# A nanobody against a Bacteroidota regulatory protein

The starting design is a nanobody that sits against a helix of its target and the loop that follows it. The target is the C-terminal region of a transcriptional regulatory protein from Bacteroidota. Every structure here, and every gain or loss in binding, is a computed estimate rather than a measurement.

Target: MQAIARRKFGLREDTVSIGGFVVHLGKRLVTCGEQEIPLSRKEFDMLSYLLMHRNRPLSRIQLYEHVWGDFASEESDSNHIDVHIKNIRKKLGEFADVSWLETVRGIGYKIRAAT

Starting nanobody: QVQLVESGGGLVQAGDSLRLSCAASGRTDSSSYMGWFRQALGKEREFVAVIILSDGEEYYTDSVKGRFTISRDNAKNTVYLQMNSLKPEDTAVYYCARRRPGAVGRVSDESNYAYWGQGTQVTVSS

Structure prediction before any mutation:
Amino acid sequence: MQAIARRKFGLREDTVSIGGFVVHLGKRLVTCGEQEIPLSRKEFDMLSYLLMHRNRPLSRIQLYEHVWGDFASEESDSNHIDVHIKNIRKKLGEFADVSWLETVRGIGYKIRAAT
Amino acid sequence: QVQLVESGGGLVQAGDSLRLSCAASGRTDSSSYMGWFRQALGKEREFVAVIILSDGEEYYTDSVKGRFTISRDNAKNTVYLQMNSLKPEDTAVYYCARRRPGAVGRVSDESNYAYWGQGTQVTVSS
Repeated sequence: MQAIARRKFGLREDTVSIGGFVVHLGKRLVTCGEQEIPLSRKEFDMLSYLLMHRNRPLSRIQLYEHVWGDFASEESDSNHIDVHIKNIRKKLGEFADVSWLETVRGIGYKIRAAT
Repeated sequence: QVQLVESGGGLVQAGDSLRLSCAASGRTDSSSYMGWFRQALGKEREFVAVIILSDGEEYYTDSVKGRFTISRDNAKNTVYLQMNSLKPEDTAVYYCARRRPGAVGRVSDESNYAYWGQGTQVTVSS
């Protein structure tokens, strides 16, 4: 019963707020108010990874290796990362400011969270 | 305070192009949403297009996609609307608008916009 209760409590804290959005980790869904904002599997995985490491820049290599996993040696295809970031910004930016998803020139990307 | 001044409206024939400009005076936040609404005679004001000044992302109402292009020149504090393949249905007063900082909701919701220009008339004859 305690293991089940711990998992249930973990599941009950499976949302993260950032800007005007709520990220539902279990449902793999982002909402803004009552509006559901569908992301692709890779887009969601990338956003979630950046949230996990908020306030820390992640390189394109780190993002690629985490989200794609099996094909980590494709560092030269940075277009995958930039395209996914652009798509995330476009989909979320229809509803609220997304300046918290920052480009860190020469390094990669970061989610800025308030301190 | 932000003031918005539109220009570039006029009378054209169907199929023609026009370019509207909106110059902002005062400091505009680079993360601001700035764009265009329009109001045809006897109709509610409707969303046309908006651009996010910080990252350049663009949003359009469906009826103008592929014909209108919004753009920005942050150095001049100016937003442009290039209107191609104009139709009589595009006849309206076009208003420049700037979204309230921190607003949450669809970019098409005019209640999220705090600053408005005076409007510029675009008339498209058949």

Residues are numbered sequentially along each chain, not by an antibody scheme. The nanobody's CDR2 lies along the target helix near Lys90 and Gly93, while CDR3 meets Glu94 and Phe95. CDR1 reaches toward the loop at Ala96.

## CDR3 at the end of the helix

Problem 1. The binder's Gly105 makes a backbone-to-backbone hydrogen bond with target Phe95. Consider G105F. Does it raise, lower, or preserve predicted binding?

Solution. It lowers it sharply, and the model cannot place the nanobody reliably. Glycine lets a backbone approach closely, so a phenyl ring probably has no room here.

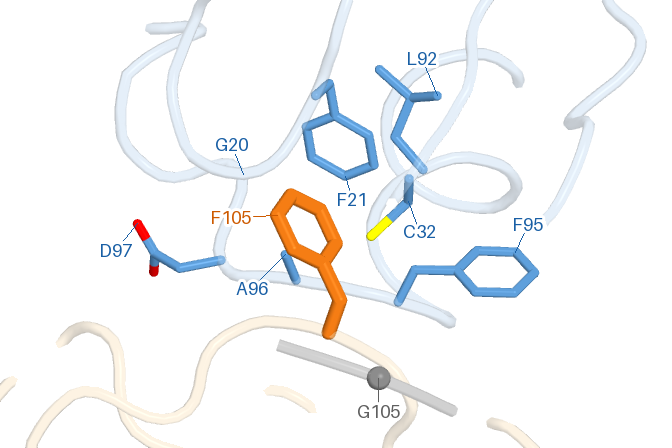
G105F laid onto the earlier pose near target Phe21, Cys32 and Phe95, with the old side chain gray, the new one orange and target residues blue. In every panel, a dashed line is a polar contact in that particular model; a bond that most other predictions lack is treated as absent in the text.

Problem 2. How does G105L, at the same glycine facing target Phe95, stack up against the starting design?

Solution. It is predicted to fall far behind, again without a dependable pose. Leucine is smaller and more flexible than phenylalanine, which suggests that this spot needs glycine's tiny size or its backbone freedom.

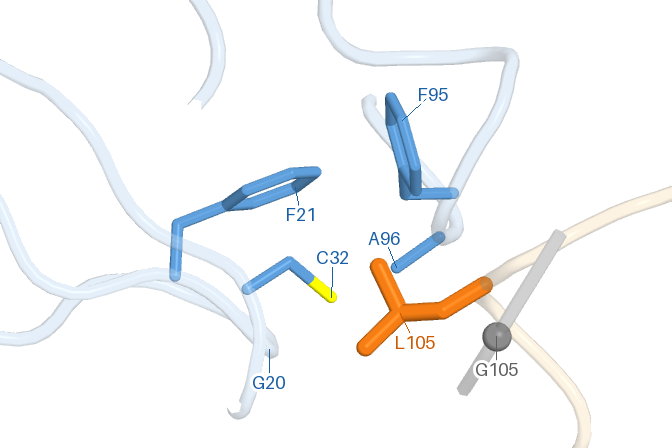
G105L overlaid on the earlier pose, near target Cys32, Phe95 and Ala96.

Problem 3. The binder's Arg99 hydrogen-bonds to the backbone of target Phe95. Does R99Y improve predicted binding?

Solution. No, it is much worse, and no convincing complex emerges. A rigid tyrosine probably cannot deliver a hydrogen-bond donor to the point that arginine's long, flexible chain reaches.

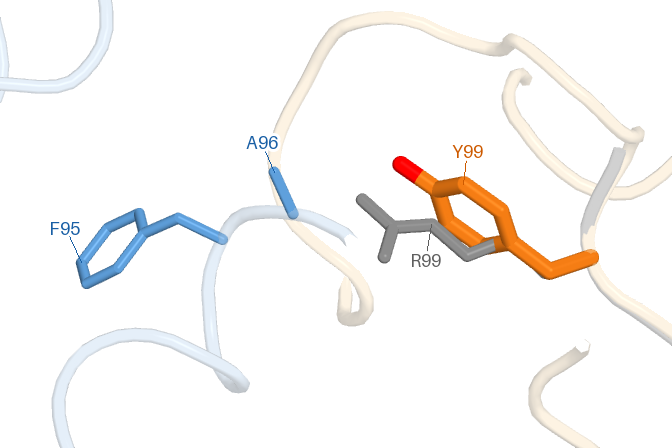
R99Y overlaid on the earlier pose, beside target Phe95 and Ala96.

## Along the helix face

Problem 4. The binder's Tyr33 rests on target Gly93 and hydrogen-bonds to the backbone of Gly93 and Ala96. Its Glu57 lies against Lys86 and Lys90, forming a salt bridge with Lys86. Does Y33H/E57L raise, lower, or preserve predicted binding?

Solution. It lowers it. His33 keeps the Gly93 bond but only packs against Ala96. Leu57 trades the salt bridge for contact with target Arg89 and Lys90, and the binder's Val104 picks up target Cys32. This trial alone cannot apportion the loss between the mutations.

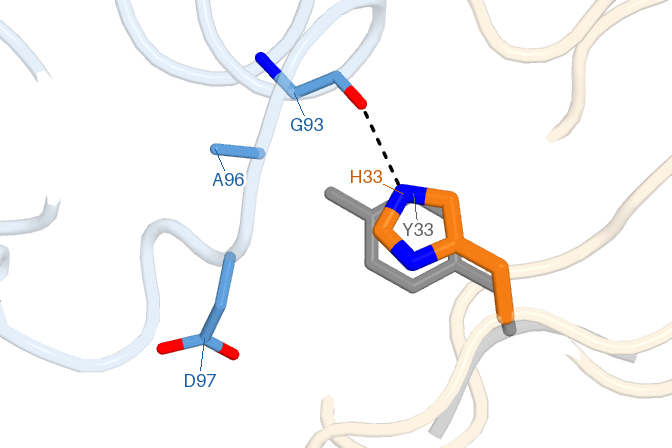
Y33H beside target Gly93, Ala96 and Asp97.

Problem 5. The binder's Val107, in CDR3, packs against target Glu94 and shares a backbone hydrogen bond with it. How does V107L compare with the starting design?

Solution. It is computed to be far behind, with no trustworthy placement. Leucine reaches farther than the compact, beta-branched valine and may disturb the backbone pairing.

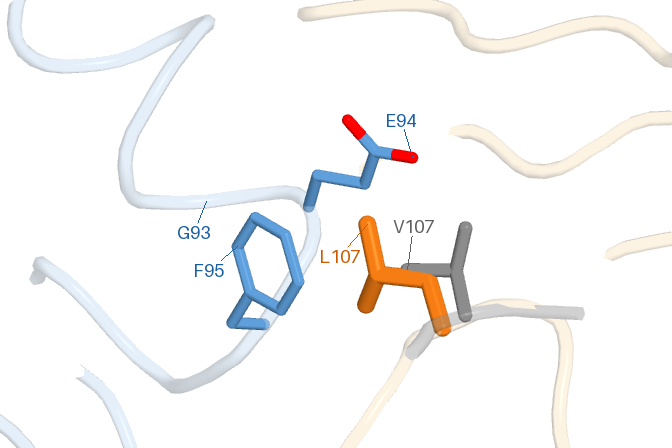
V107L overlaid on the earlier pose, near target Gly93, Glu94 and Phe95.

Problem 6. Glu57 of the binder touches target Lys86 and Lys90 and pairs with the charge of Lys86. Is E57I expected to bind better?

Solution. Yes, predicted binding goes up, and this becomes the best design so far. Ile57 packs against target Arg89 and Lys90, while the binder's Ile52 eases off Gly93. Arginine and lysine have long hydrocarbon stems, and covering these is plausibly worth more than an exposed salt bridge. Leucine touched the same residues in trial 4, but Y33H obscured its effect.

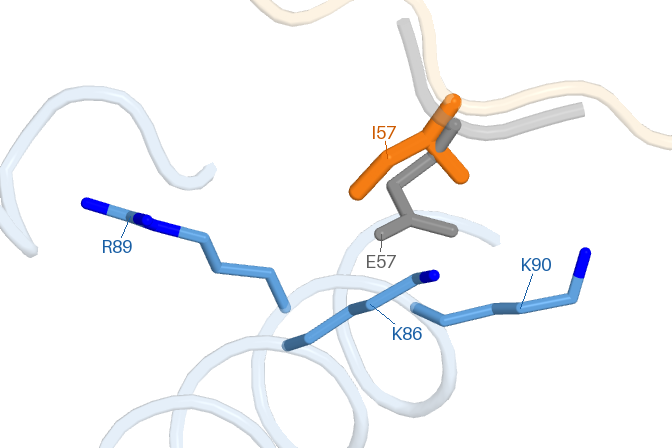
E57I among target Lys86, Arg89 and Lys90.

## The rim of the interface

Problem 7. The binder's Ala103, in CDR3, only grazes target Phe95 and Ala96. Consider adding A103K to the E57I design. What happens to predicted binding?

Solution. It drops. Lys103 merely brushes Phe95, and the binder's Arg99 loses its hydrogen bond to that residue's backbone. The lysine may unsettle CDR3 while offering little in return.

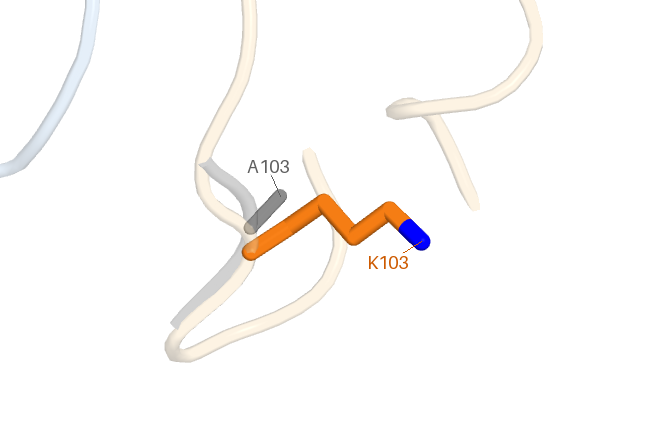
A103K, with no target residue close enough to be drawn.

Problem 8. The binder's Ile52, in CDR2, now makes only glancing contact with target Gly93, as Ala103 does with Phe95 and Ala96. How does I52T/A103K stack up against the best design so far?

Solution. It comes out ahead in the prediction, and both mutations are carried forward with E57I. Thr52 has no lasting target contact, and Lys103 still just skims Phe95. The gains appear elsewhere: the binder's Tyr33 packs on target Ala96 and bonds to the Asp97 backbone, and its Ser54 hydrogen-bonds to Asp97. Since A103K alone was unfavorable, the smaller threonine probably lets these neighbors settle closer, although I52T is not tested by itself.

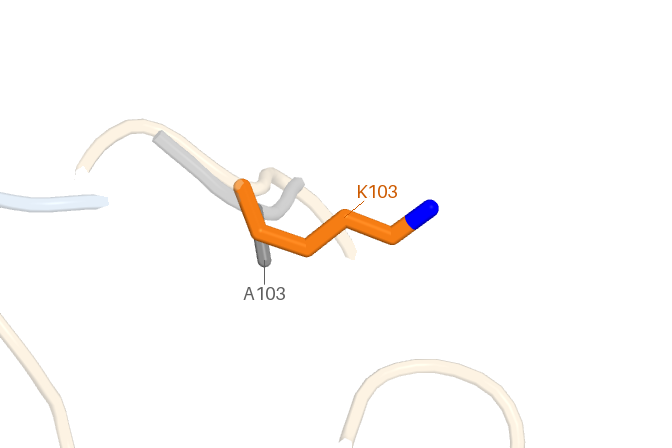
A103K in the I52T/A103K variant, with no target residue near enough to be shown.

Problem 9. The backbone of the binder's Glu58 hydrogen-bonds to target Lys90, and its Val104 rests on Ala96. Does E58H/V104D improve predicted binding?

Solution. No, it is far worse, and the model finds no reliable pose. Placing aspartate's charge against a nonpolar surface could be costly, but the histidine may also contribute.

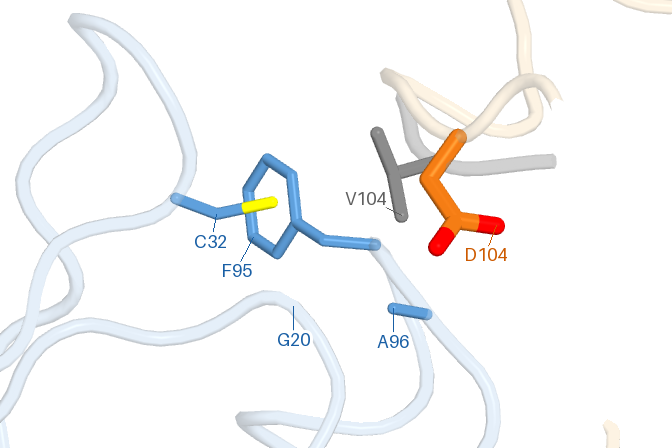
V104D overlaid on the earlier pose, near target Cys32, Phe95 and Ala96.

## Around the target's Asp97 loop

Problem 10. The binder's Ser31, in CDR1, lightly touches target Asp97, and Ser54 hydrogen-bonds to it. Does S31R/S54Q raise, lower, or preserve predicted binding?

Solution. It lowers it greatly. Both longer side chains lie against target Ser99, and Arg31 comes near the like charge of target Arg112. The binder's Asp55 gains a salt bridge and packing with Arg89, but the Ser54 bond is gone, and Tyr33 loses its Asp97 bond and its packing on Gly93 and Ala96. Added bulk and repulsion may both matter, and neither mutation can be singled out.

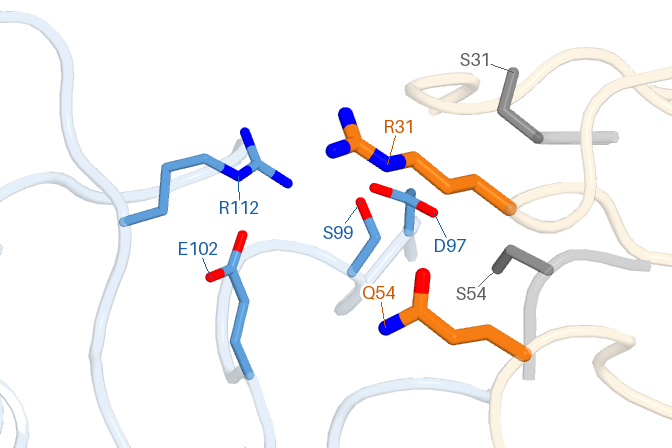
S31R/S54Q near target Asp97, Ser99, Glu102 and Arg112.

Problem 11. The binder's Tyr33 now packs against target Gly93, Ala96 and Asp97 and bonds to the backbone of each. How does Y33H alone compare with the best design so far?

Solution. It is predicted to fall behind. His33 retains only the Gly93 bond and Ala96 packing. The binder's Ser54 leaves Asp97 for Ser99, and its Asp55 moves away from Asp97 to pair with Arg89. Histidine seems too short to span this stretch as tyrosine does, which may also explain trial 4.

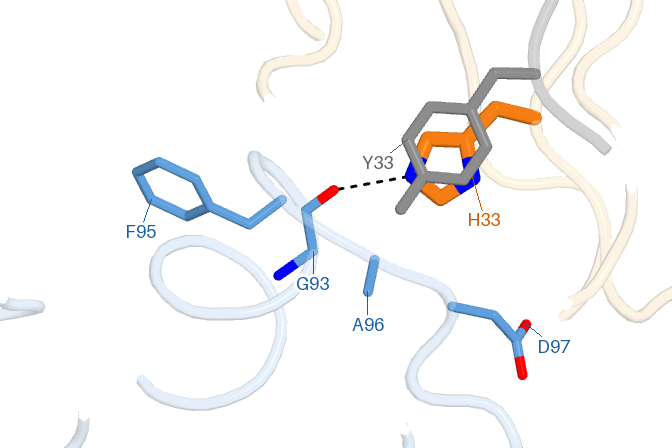
Y33H near target Gly93, Phe95, Ala96 and Asp97.

## Either side of the helix end

Problem 12. The binder's Glu58 bonds through its backbone to target Lys90, while Val107 does so to Glu94 and packs against it. Is E58Q/V107L expected to bind better?

Solution. No, predicted binding is much worse. Both positions keep their contacts, but the nanobody shifts. Its Arg106 loses a salt bridge with target Glu94, and its Asp55 moves away from Asp97. Trial 5 makes leucine the likelier cause, though an effect of glutamine cannot be excluded.

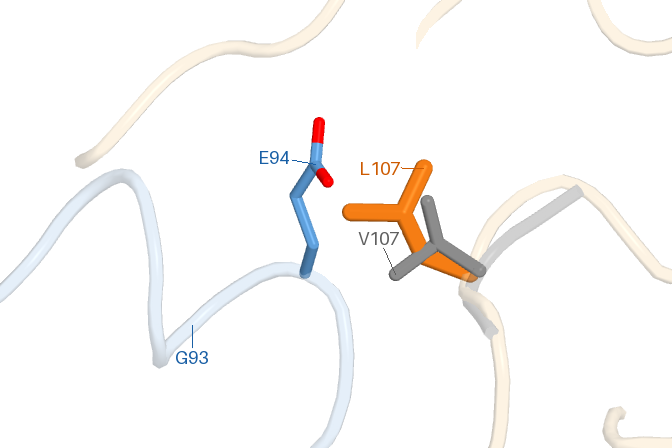
V107L beside target Gly93 and Glu94.

Problem 13. The binder's Val104 lies against target Ala96. Consider V104W. Does it raise, lower, or preserve predicted binding?

Solution. It lowers it substantially. Trp104 still touches Ala96, but the binder's Tyr33 no longer packs there. The large ring may crowd the site, although the contacts alone do not explain so large a drop.

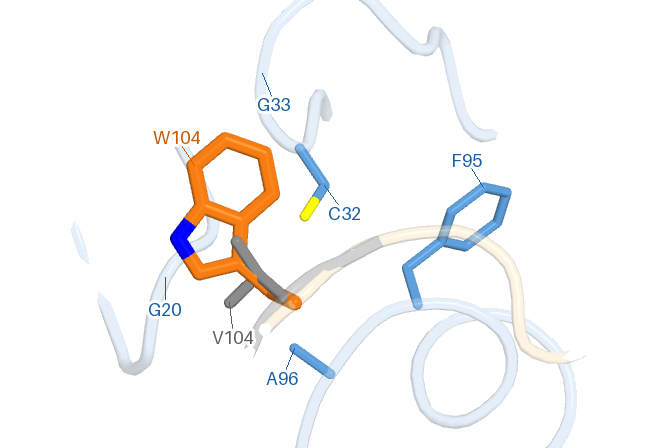
V104W near target Cys32, Phe95 and Ala96.

Problem 14. The binder's Asp55, in CDR2, sits close to target Asp97, which is also negative. How does D55L stack up against the best design so far?

Solution. It is predicted to be ahead, and D55L is carried forward. Leu55 packs against target Arg89, Val98 and Ser99. The mutation probably helps both by removing repulsion and by covering a partly nonpolar patch.

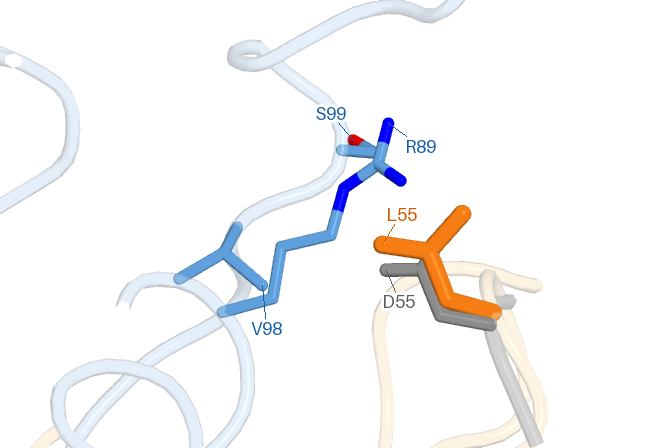
D55L among target Arg89, Val98 and Ser99.

Problem 15. The binder's Tyr33 still packs on and hydrogen-bonds to target Gly93, Ala96 and Asp97. Does Y33E improve predicted binding?

Solution. No, it is far worse. Glu33 holds no steady contact, the binder's Ser31 comes off Asp97, and its Arg99 loses the Phe95 bond. Glutamate lacks the ring, cannot donate a hydrogen bond to backbone carbonyls, and may be repelled by Asp97.

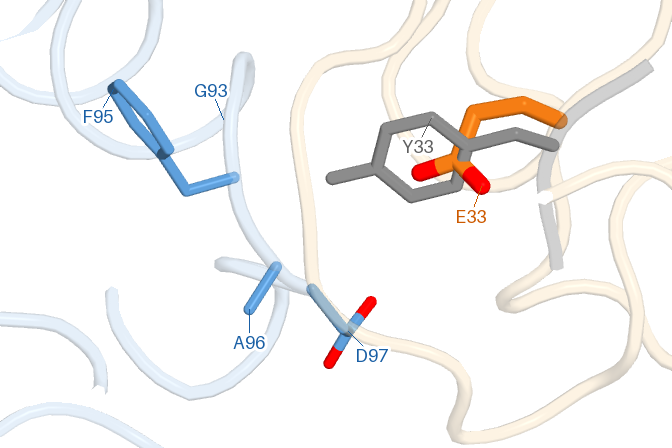
Y33E near target Gly93, Phe95, Ala96 and Asp97.

## What this target wants

The best design overall is I52T/D55L/E57I/A103K. It is predicted to bind far better than the start, and its interface is modelled with confidence.

Final nanobody: QVQLVESGGGLVQAGDSLRLSCAASGRTDSSSYMGWFRQALGKEREFVAVITLSLGIEYYTDSVKGRFTISRDNAKNTVYLQMNSLKPEDTAVYYCARRRPGKVGRVSDESNYAYWGQGTQVTVSS

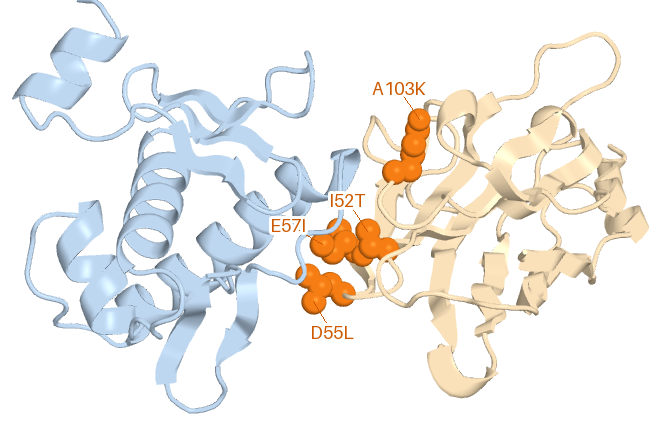
The final complex, with the target pale blue, the binder pale orange and the side chains that differ from the start as orange spheres.

The predictions favor a binder that hydrogen-bonds to the target's exposed backbone from Lys90 to Asp97. The binder's Tyr33 and Arg99 serve this role, and no replacement tried matches them. Its Tyr59 and the Glu58 backbone also hold the helix, and Arg106 engages target Gln35, Glu94 and Phe95, though Tyr59 and Arg106 are never varied.

In CDR3, the predictions favor a close fit: glycine at 105 and compact valines at 104 and 107. In CDR2, they favor aliphatic side chains at 55 and 57, against target Arg89, Lys90 and Val98. Small polar residues appear to suit binder positions 31, 52 and 54, on evidence from paired mutations, and Lys103 shows no benefit of its own. The predictions argue against extra bulk at the CDR3 contact, negative charge near target Asp97, and possibly positive charge near target Arg112.